A nanobody against a DUF4298 domain-containing protein from Rothia

The target was a DUF4298 domain-containing protein from Rothia, possibly a single domain of it: MDIEDTTGHVDINDRHHRVQEMETALGAAQEQARALQAALAQARAGLASYHQLEGYYGSEHWHDDREAMDRGTFEPVGAAGVLSEDAAYDALSLWYGCAVEMVDLAAQLLKPTSDQR

The starting binder was a nanobody, numbered here sequentially along its chain: QVQLVESGGGSVQAGGSLRLSCAASGNTSSIDIMGWFRQGPGKEREGVASILIPKGFTYYTDSVKGRFTISQDNAKNTIYLQMNSLKPEDTAMYFCAGLNLARGARGLFESPDYWGRGTQVTVSS

This is the structural model for those sequences.
Amino acid sequence: MDIEDTTGHVDINDRHHRVQEMETALGAAQEQARALQAALAQARAGLASYHQLEGYYGSEHWHDDREAMDRGTFEPVGAAGVLSEDAAYDALSLWYGCAVEMVDLAAQLLKPTSDQR
Amino acid sequence: QVQLVESGGGSVQAGGSLRLSCAASGNTSSIDIMGWFRQGPGKEREGVASILIPKGFTYYTDSVKGRFTISQDNAKNTIYLQMNSLKPEDTAMYFCAGLNLARGARGLFESPDYWGRGTQVTVSS
């Protein structure tokens, strides 16, 4: 056991602990920022499909297509989940929730800090 | 001018249900998002749920997801909050709020434009 506990020893140990903690924080910040950038890039690439679905859901075409399927005058060759009661609504609600959370996160990241003089 | 008037608050035992209403009047065409905040004793006001008008897409905070449902009746310019499986920690003054997006993209929970006066919900154990 080192019996010297001078201010110099304490300062050196405190600095090592602080730098180790901040190096860990740096790595986490870098990793999370890159992951967020990748997710945002994917979201931007998906905007065209989002806008198509958002314009279609609840439109006259959406209602007419549902009625045609219900009457049997239209039989889709493949999946037609977009005409179901909830699939388009649920997807668009998920996008809305993402928008709400992005605004909240942006506000937190851009919030001015207190005076630190 | 926009006015928001809440109703439906009251007292209920834990596990019970309540339904809140918020009727909007005045220039209601300026309201793009409506929703609910709450403020419990000694706590800061927090968002609860919101709905995008008129298409009805919804968002819930984690503490109420699965228990609360926000809905709308556009013909009446009214939103509702169905609160099920109520807990004592849901005790709060509940406020209706509204947001006009004409002045740019913003969030209801961050900067609402319109507020109701609130309705008290008390959940006893």

None of these binders was made or assayed, and all structures and outcomes were computed.

Under the replacements S50L and L52W, the binder's predicted affinity moved sharply downward. Both positions lay in CDR2, where S50 had hydrogen-bonded to target Y96 and L52 had rested against the same residue. The candidate had no reliable pose. Loss of the hydroxyl or crowding around the tyrosine could have been responsible, and the starting sequence remained the working design.

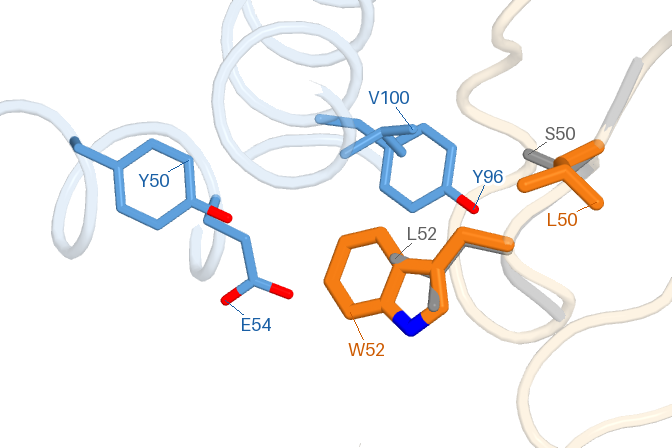
Binder S50L and L52W are laid onto the earlier pose, with old side chains gray, new ones orange, and target Y50, E54, Y96 and V100 blue. These views use one predicted model apiece and draw its polar contacts as dashes; the discussion ignores those that don't recur across predictions.

When the binder carried G56L and F57I in CDR2, its affinity was predicted to fall steeply. The backbone of G56 had hydrogen-bonded to target Y89, while the F57 ring had lain against target Y57, Y89, L92, S93 and Y96. No dependable complex emerged, perhaps because leucine restricted the loop or because isoleucine could not cover so broad a patch.

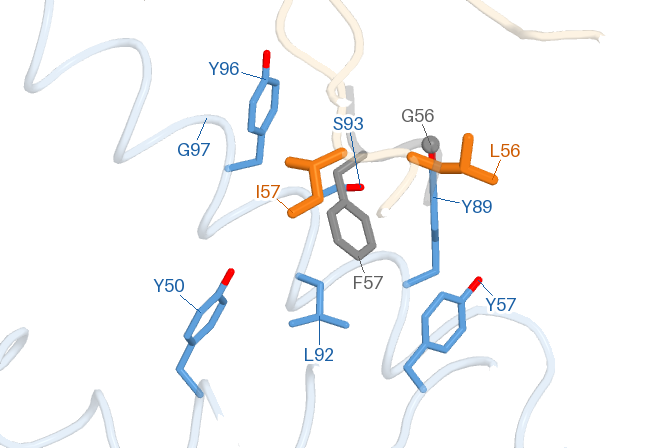
Binder G56L and F57I are overlaid on the earlier pose near target Y57, Y89, L92, S93 and Y96.

With Y59P, the modelled binder gripped the target far worse. This CDR2 tyrosine had spanned target Y96, G97, V100 and E101 and formed a hydrogen bond to E101. Proline removed both ring and hydroxyl and may also have distorted the backbone, which would account for the candidate's uncertain placement.

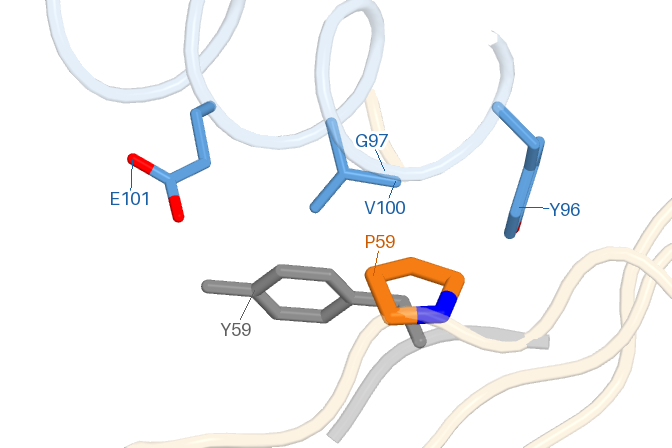
Binder Y59P is overlaid on the earlier pose beside target Y96, G97, V100 and E101.

Against the working design, the candidate bearing A102L and A105V lost heavily on predicted affinity. Neither CDR3 alanine had kept a steady contact with the target, and the candidate could not be placed with confidence. The contacts did not explain this loss.

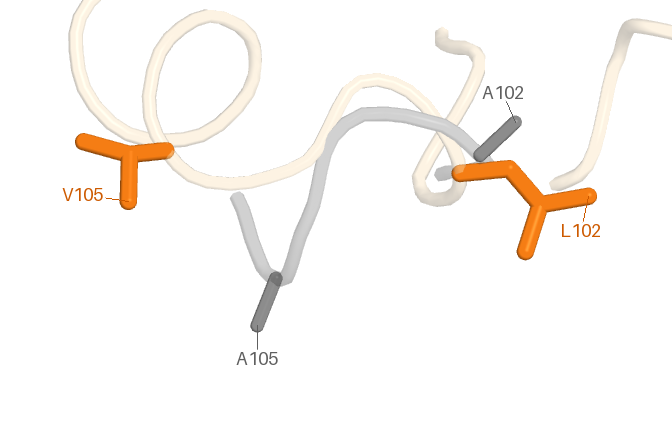
Binder A102L and A105V are overlaid on the earlier pose, with no target residue near enough to draw.

Carrying S50F, the binder formed a computed interaction much weaker than that of the working design. Phenylalanine could not reproduce the serine's hydrogen bond to target Y96, and no trustworthy pose showed ring stacking in its place. This single replacement suggested that position 50 needed a small side chain, a polar one, or both.

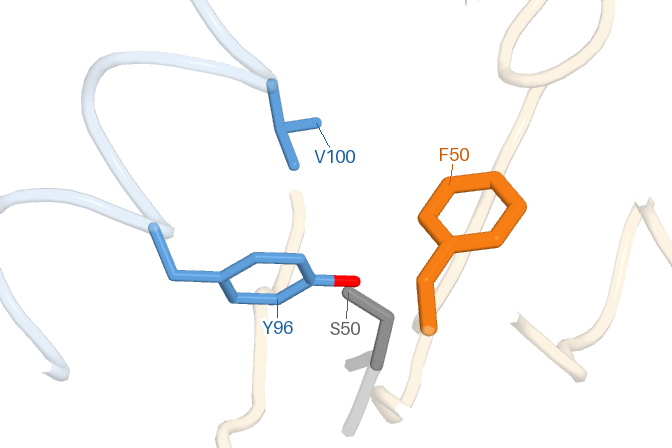
Binder S50F is shown with target Y96 and V100.

In the candidate with F57I alone, predicted recognition of the target was far poorer. The contacts of the phenylalanine with target Y57, Y89, L92, S93 and Y96 gave way to an unsettled pose, so a branched hydrophobic group seemed a poor substitute for a flat ring. F57I was thus enough to account for the earlier loss alongside G56L, whose own effect remained unknown.

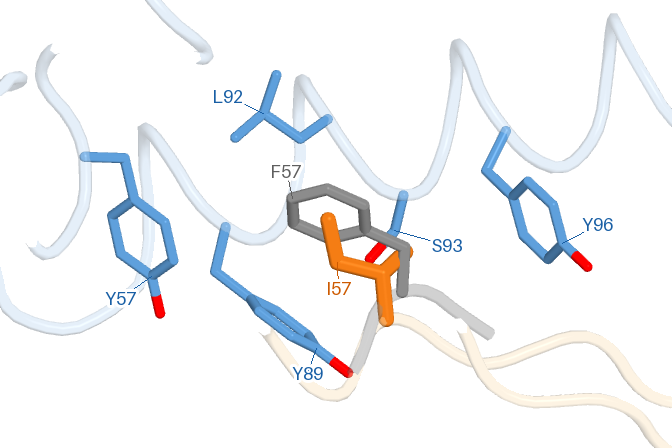
Binder F57I is shown among target Y57, Y89, L92, S93 and Y96.

Under I33Q, computed affinity dropped a long way. This CDR1 isoleucine had only grazed target Y96, yet the candidate lacked a reliable pose. So slight a contact hardly explained the result, although a polar amide may have disturbed packing within the binder.

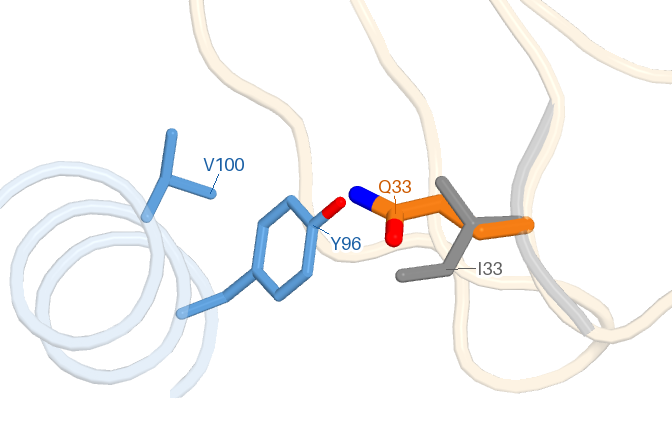
Binder I33Q is overlaid on the earlier pose near target Y96 and V100.

When the binder carried S50Y, its affinity was expected to fall greatly. Tyrosine offered a hydroxyl, as serine had, but held it much farther from the backbone, and no dependable contact replaced the bond to target Y96. Taken with S50F, this suggested that a hydroxyl could not make up for a bulky ring here.

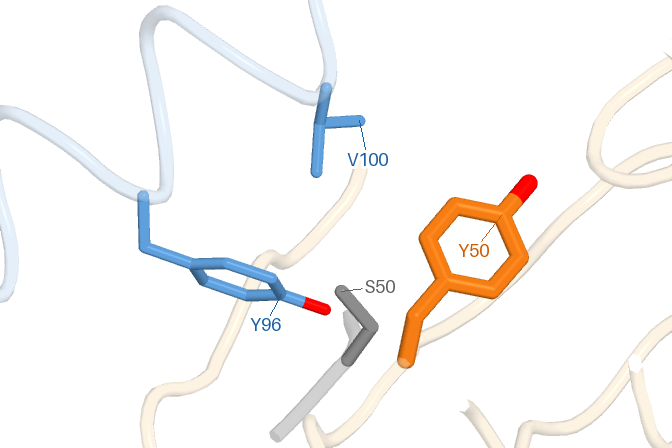
Binder S50Y is shown with target Y96 and V100.

With D32Y in CDR1 and L101V in CDR3, the binder was predicted to hold the target much less well. Neither original residue had touched the target consistently, and the new pose was uncertain. The contacts offered no explanation, and the two effects could not be separated.

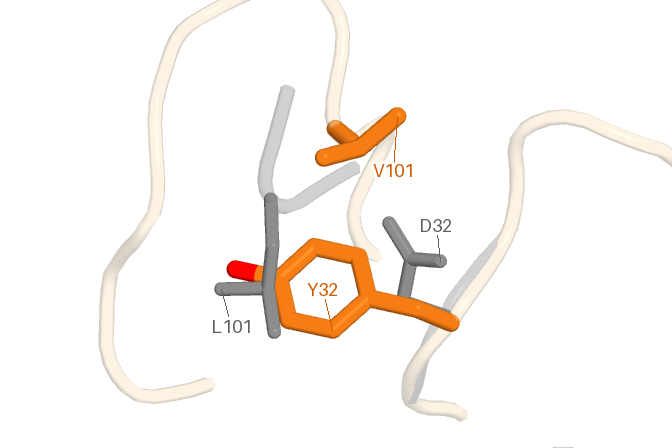
Binder D32Y and L101V are overlaid on the earlier pose, with no target residue within drawing range.

Against the working design, the candidate combining Y59F and G107Y lost by a wide margin on computed affinity. Phenylalanine kept the ring at position 59 but lacked the hydroxyl for bonding to target E101. In CDR3, a large ring replaced a glycine that had just brushed target V103. Either change might have caused the loss of a well-defined pose.

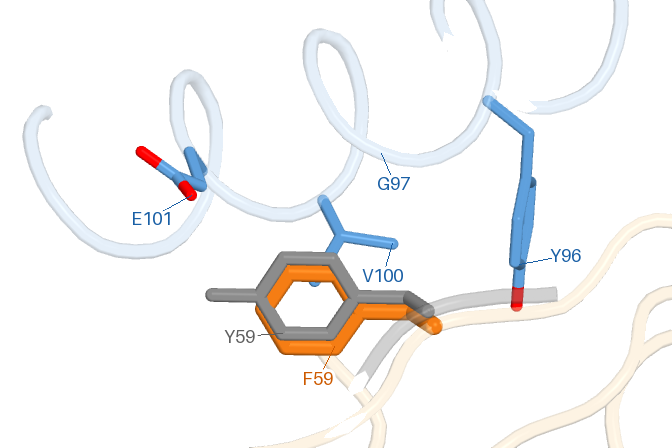
Binder Y59F is shown with target Y96, G97, V100 and E101.

Carrying F57M and Y59F, the binder made a far weaker predicted interaction than the working design did. A flexible methionine replaced the ring that had met target Y89, L92 and their neighbours, and the hydroxyl facing target E101 was again absent. No convincing pose remained. Both changes plausibly mattered, but neither was examined alone.

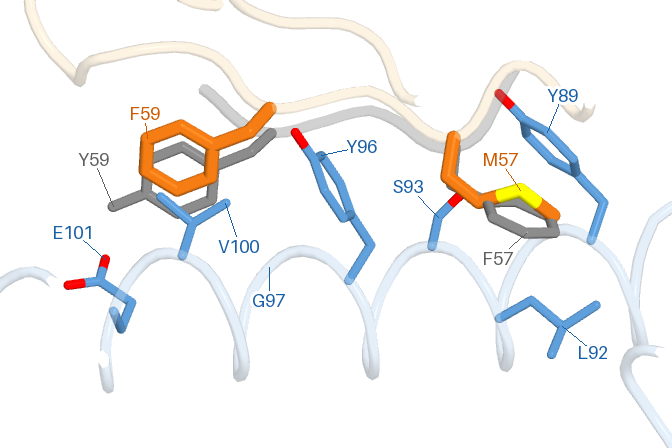
Binder F57M and Y59F are shown with target Y89, L92, S93, Y96, V100 and E101.

In the F57H candidate, modelled recognition was poorer, though the decline was milder than with isoleucine. Histidine kept a flat ring where phenylalanine had met the target's tyrosines and L92, but a smaller and more polar one. Ring shape may have preserved part of the fit, although the pose was too uncertain to show it. The starting sequence was still the working design.

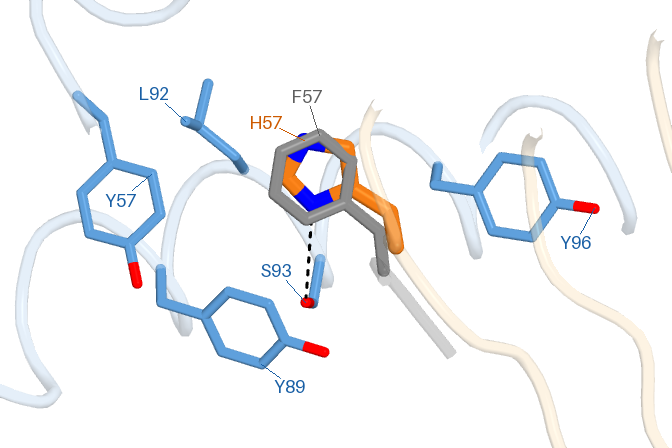
Binder F57H is shown among target Y57, Y89, L92, S93 and Y96.

Under G56M and F57Y, predicted affinity moved upward, and both replacements entered the working design. Binder M56 kept the backbone hydrogen bond to target Y89, so glycine was not essential to it. Binder Y57 retained the ring contacts with target Y57, Y89, L92, S93 and Y96 and added a hydrogen bond to target E54. Nearby, binder K55 gained a hydrogen bond to the backbone of target Y57. Tyrosine appeared to suit an aromatic patch with an acidic residue at its edge, but the gain could be credited only to the pair.

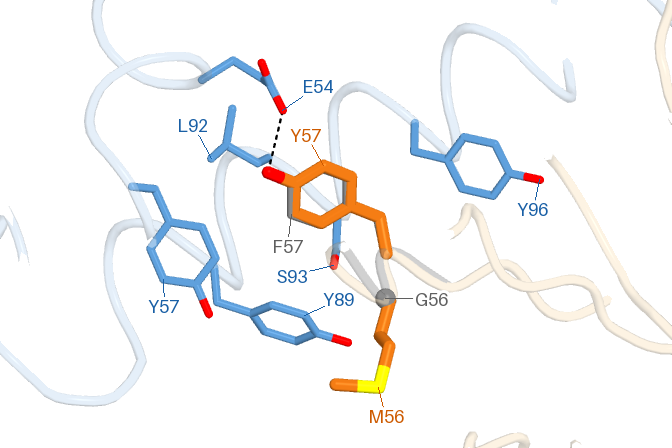
Binder G56M and F57Y are shown with target E54, Y57, Y89, L92, S93 and Y96.

When this new working design received G107L, its affinity was predicted to fall sharply. The glycine's glancing contact with target V103 gave way to an unreliable pose. As in the earlier candidate containing G107Y, there may have been no room for a large side chain, or CDR3 may have needed the backbone freedom of glycine.

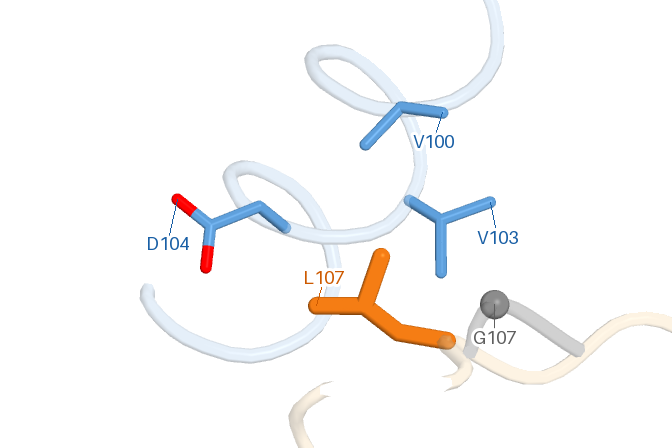
Binder G107L is shown with target V100, V103 and D104.

With Y57F and E110K, the modelled binder gripped the target much worse. Returning to phenylalanine removed the hydroxyl that had bonded to target E54. In CDR3, E110 had lain against target V103 and D104, close to the latter's negative charge. Lysine might in principle have relieved that repulsion, but no dependable pose showed a salt bridge. The loss could not be assigned to either replacement, and neither was kept.

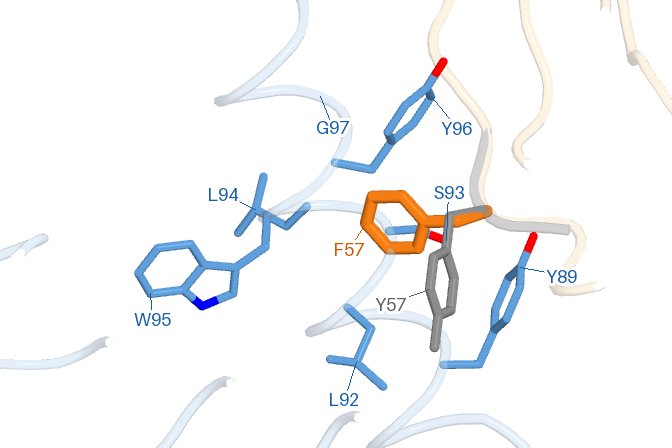
Binder Y57F is overlaid on the earlier pose near target Y89, L92, S93 and Y96.

Against the working design, the S50M candidate lost badly on predicted affinity. The serine's hydrogen bond to target Y96 was given up, and the binder found no settled placement. Since a flexible chain had fared as poorly as the rings, the position probably required a short side chain with its hydroxyl near the backbone.

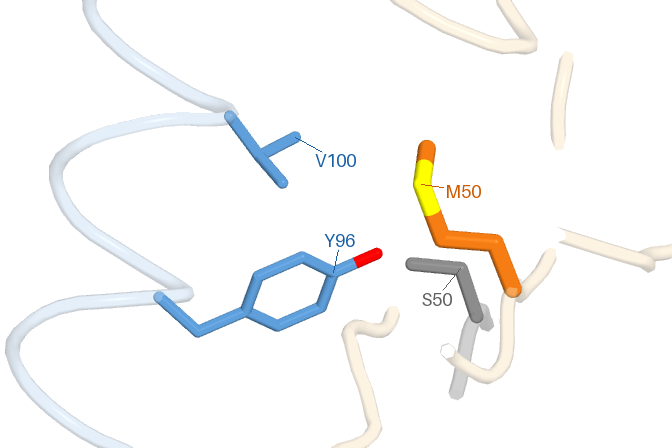
Binder S50M is shown with target Y96 and V100.

Carrying L52R, the binder formed a stronger computed interaction than the working design did, and the replacement was kept. Arginine lay against target Y96 as leucine had, while binder Y57 now also packed against target E54. Arginine can meet an aromatic ring through its aliphatic stem or its flat, positively charged head, which may have suited this site better than the tryptophan tried earlier with S50L. R52 showed no new hydrogen bond or salt bridge, so the contacts explained the gain only in part.

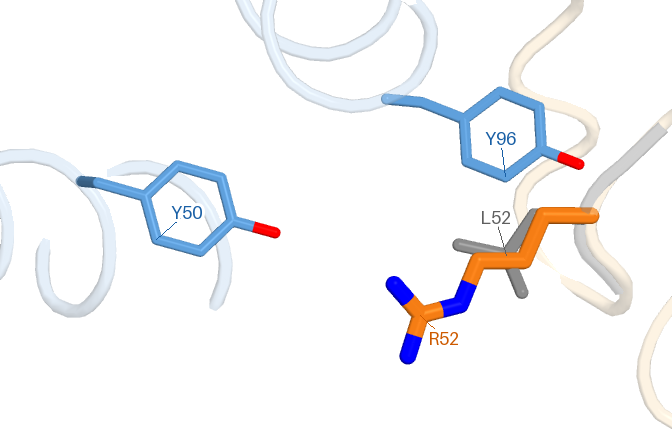
Binder L52R is shown with target Y50 and Y96.

The best design carried L52R, G56M and F57Y. It was predicted to bind far better than the starting nanobody, with moderate confidence in its modelled interface.

Its sequence was: QVQLVESGGGSVQAGGSLRLSCAASGNTSSIDIMGWFRQGPGKEREGVASIRIPKMYTYYTDSVKGRFTISQDNAKNTIYLQMNSLKPEDTAMYFCAGLNLARGARGLFESPDYWGRGTQVTVSS

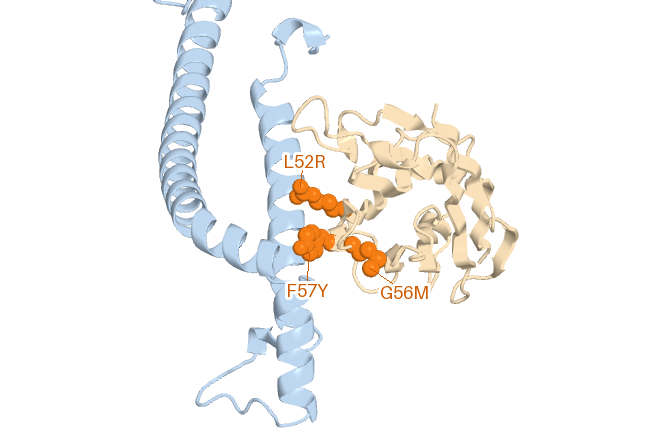
The whole final complex is shown with the target pale blue, the binder pale orange, and the side chains that differ from the start as orange spheres.

The predictions favored a binder whose CDR2 covered the target's helical surface from Y89 to E101, centred on Y96. Around that tyrosine, they preferred a small hydrogen-bonding serine at binder position 50, arginine at 52, and tyrosines at 57 and 59, the former introduced together with M56. These two rings lay on the helix while their hydroxyls reached target E54 and E101. Binder K55 supplied a salt bridge to target E54 and hydrogen bonds to the backbone of target E54 and Y57, and the backbone of binder M56 bonded to target Y89. From CDR3, F109 met target V100, and E110 met target V103 and D104 despite the like charge.

The predictions disfavored larger side chains at binder positions 50 and 107, aliphatic residues or histidine at 57, proline at 59 and glutamine at 33. Every candidate that removed the hydroxyl at 59 fared poorly, as did the one that reversed the charge at 110, although other changes accompanied these. Even loop positions without steady target contact could not be assumed free to vary.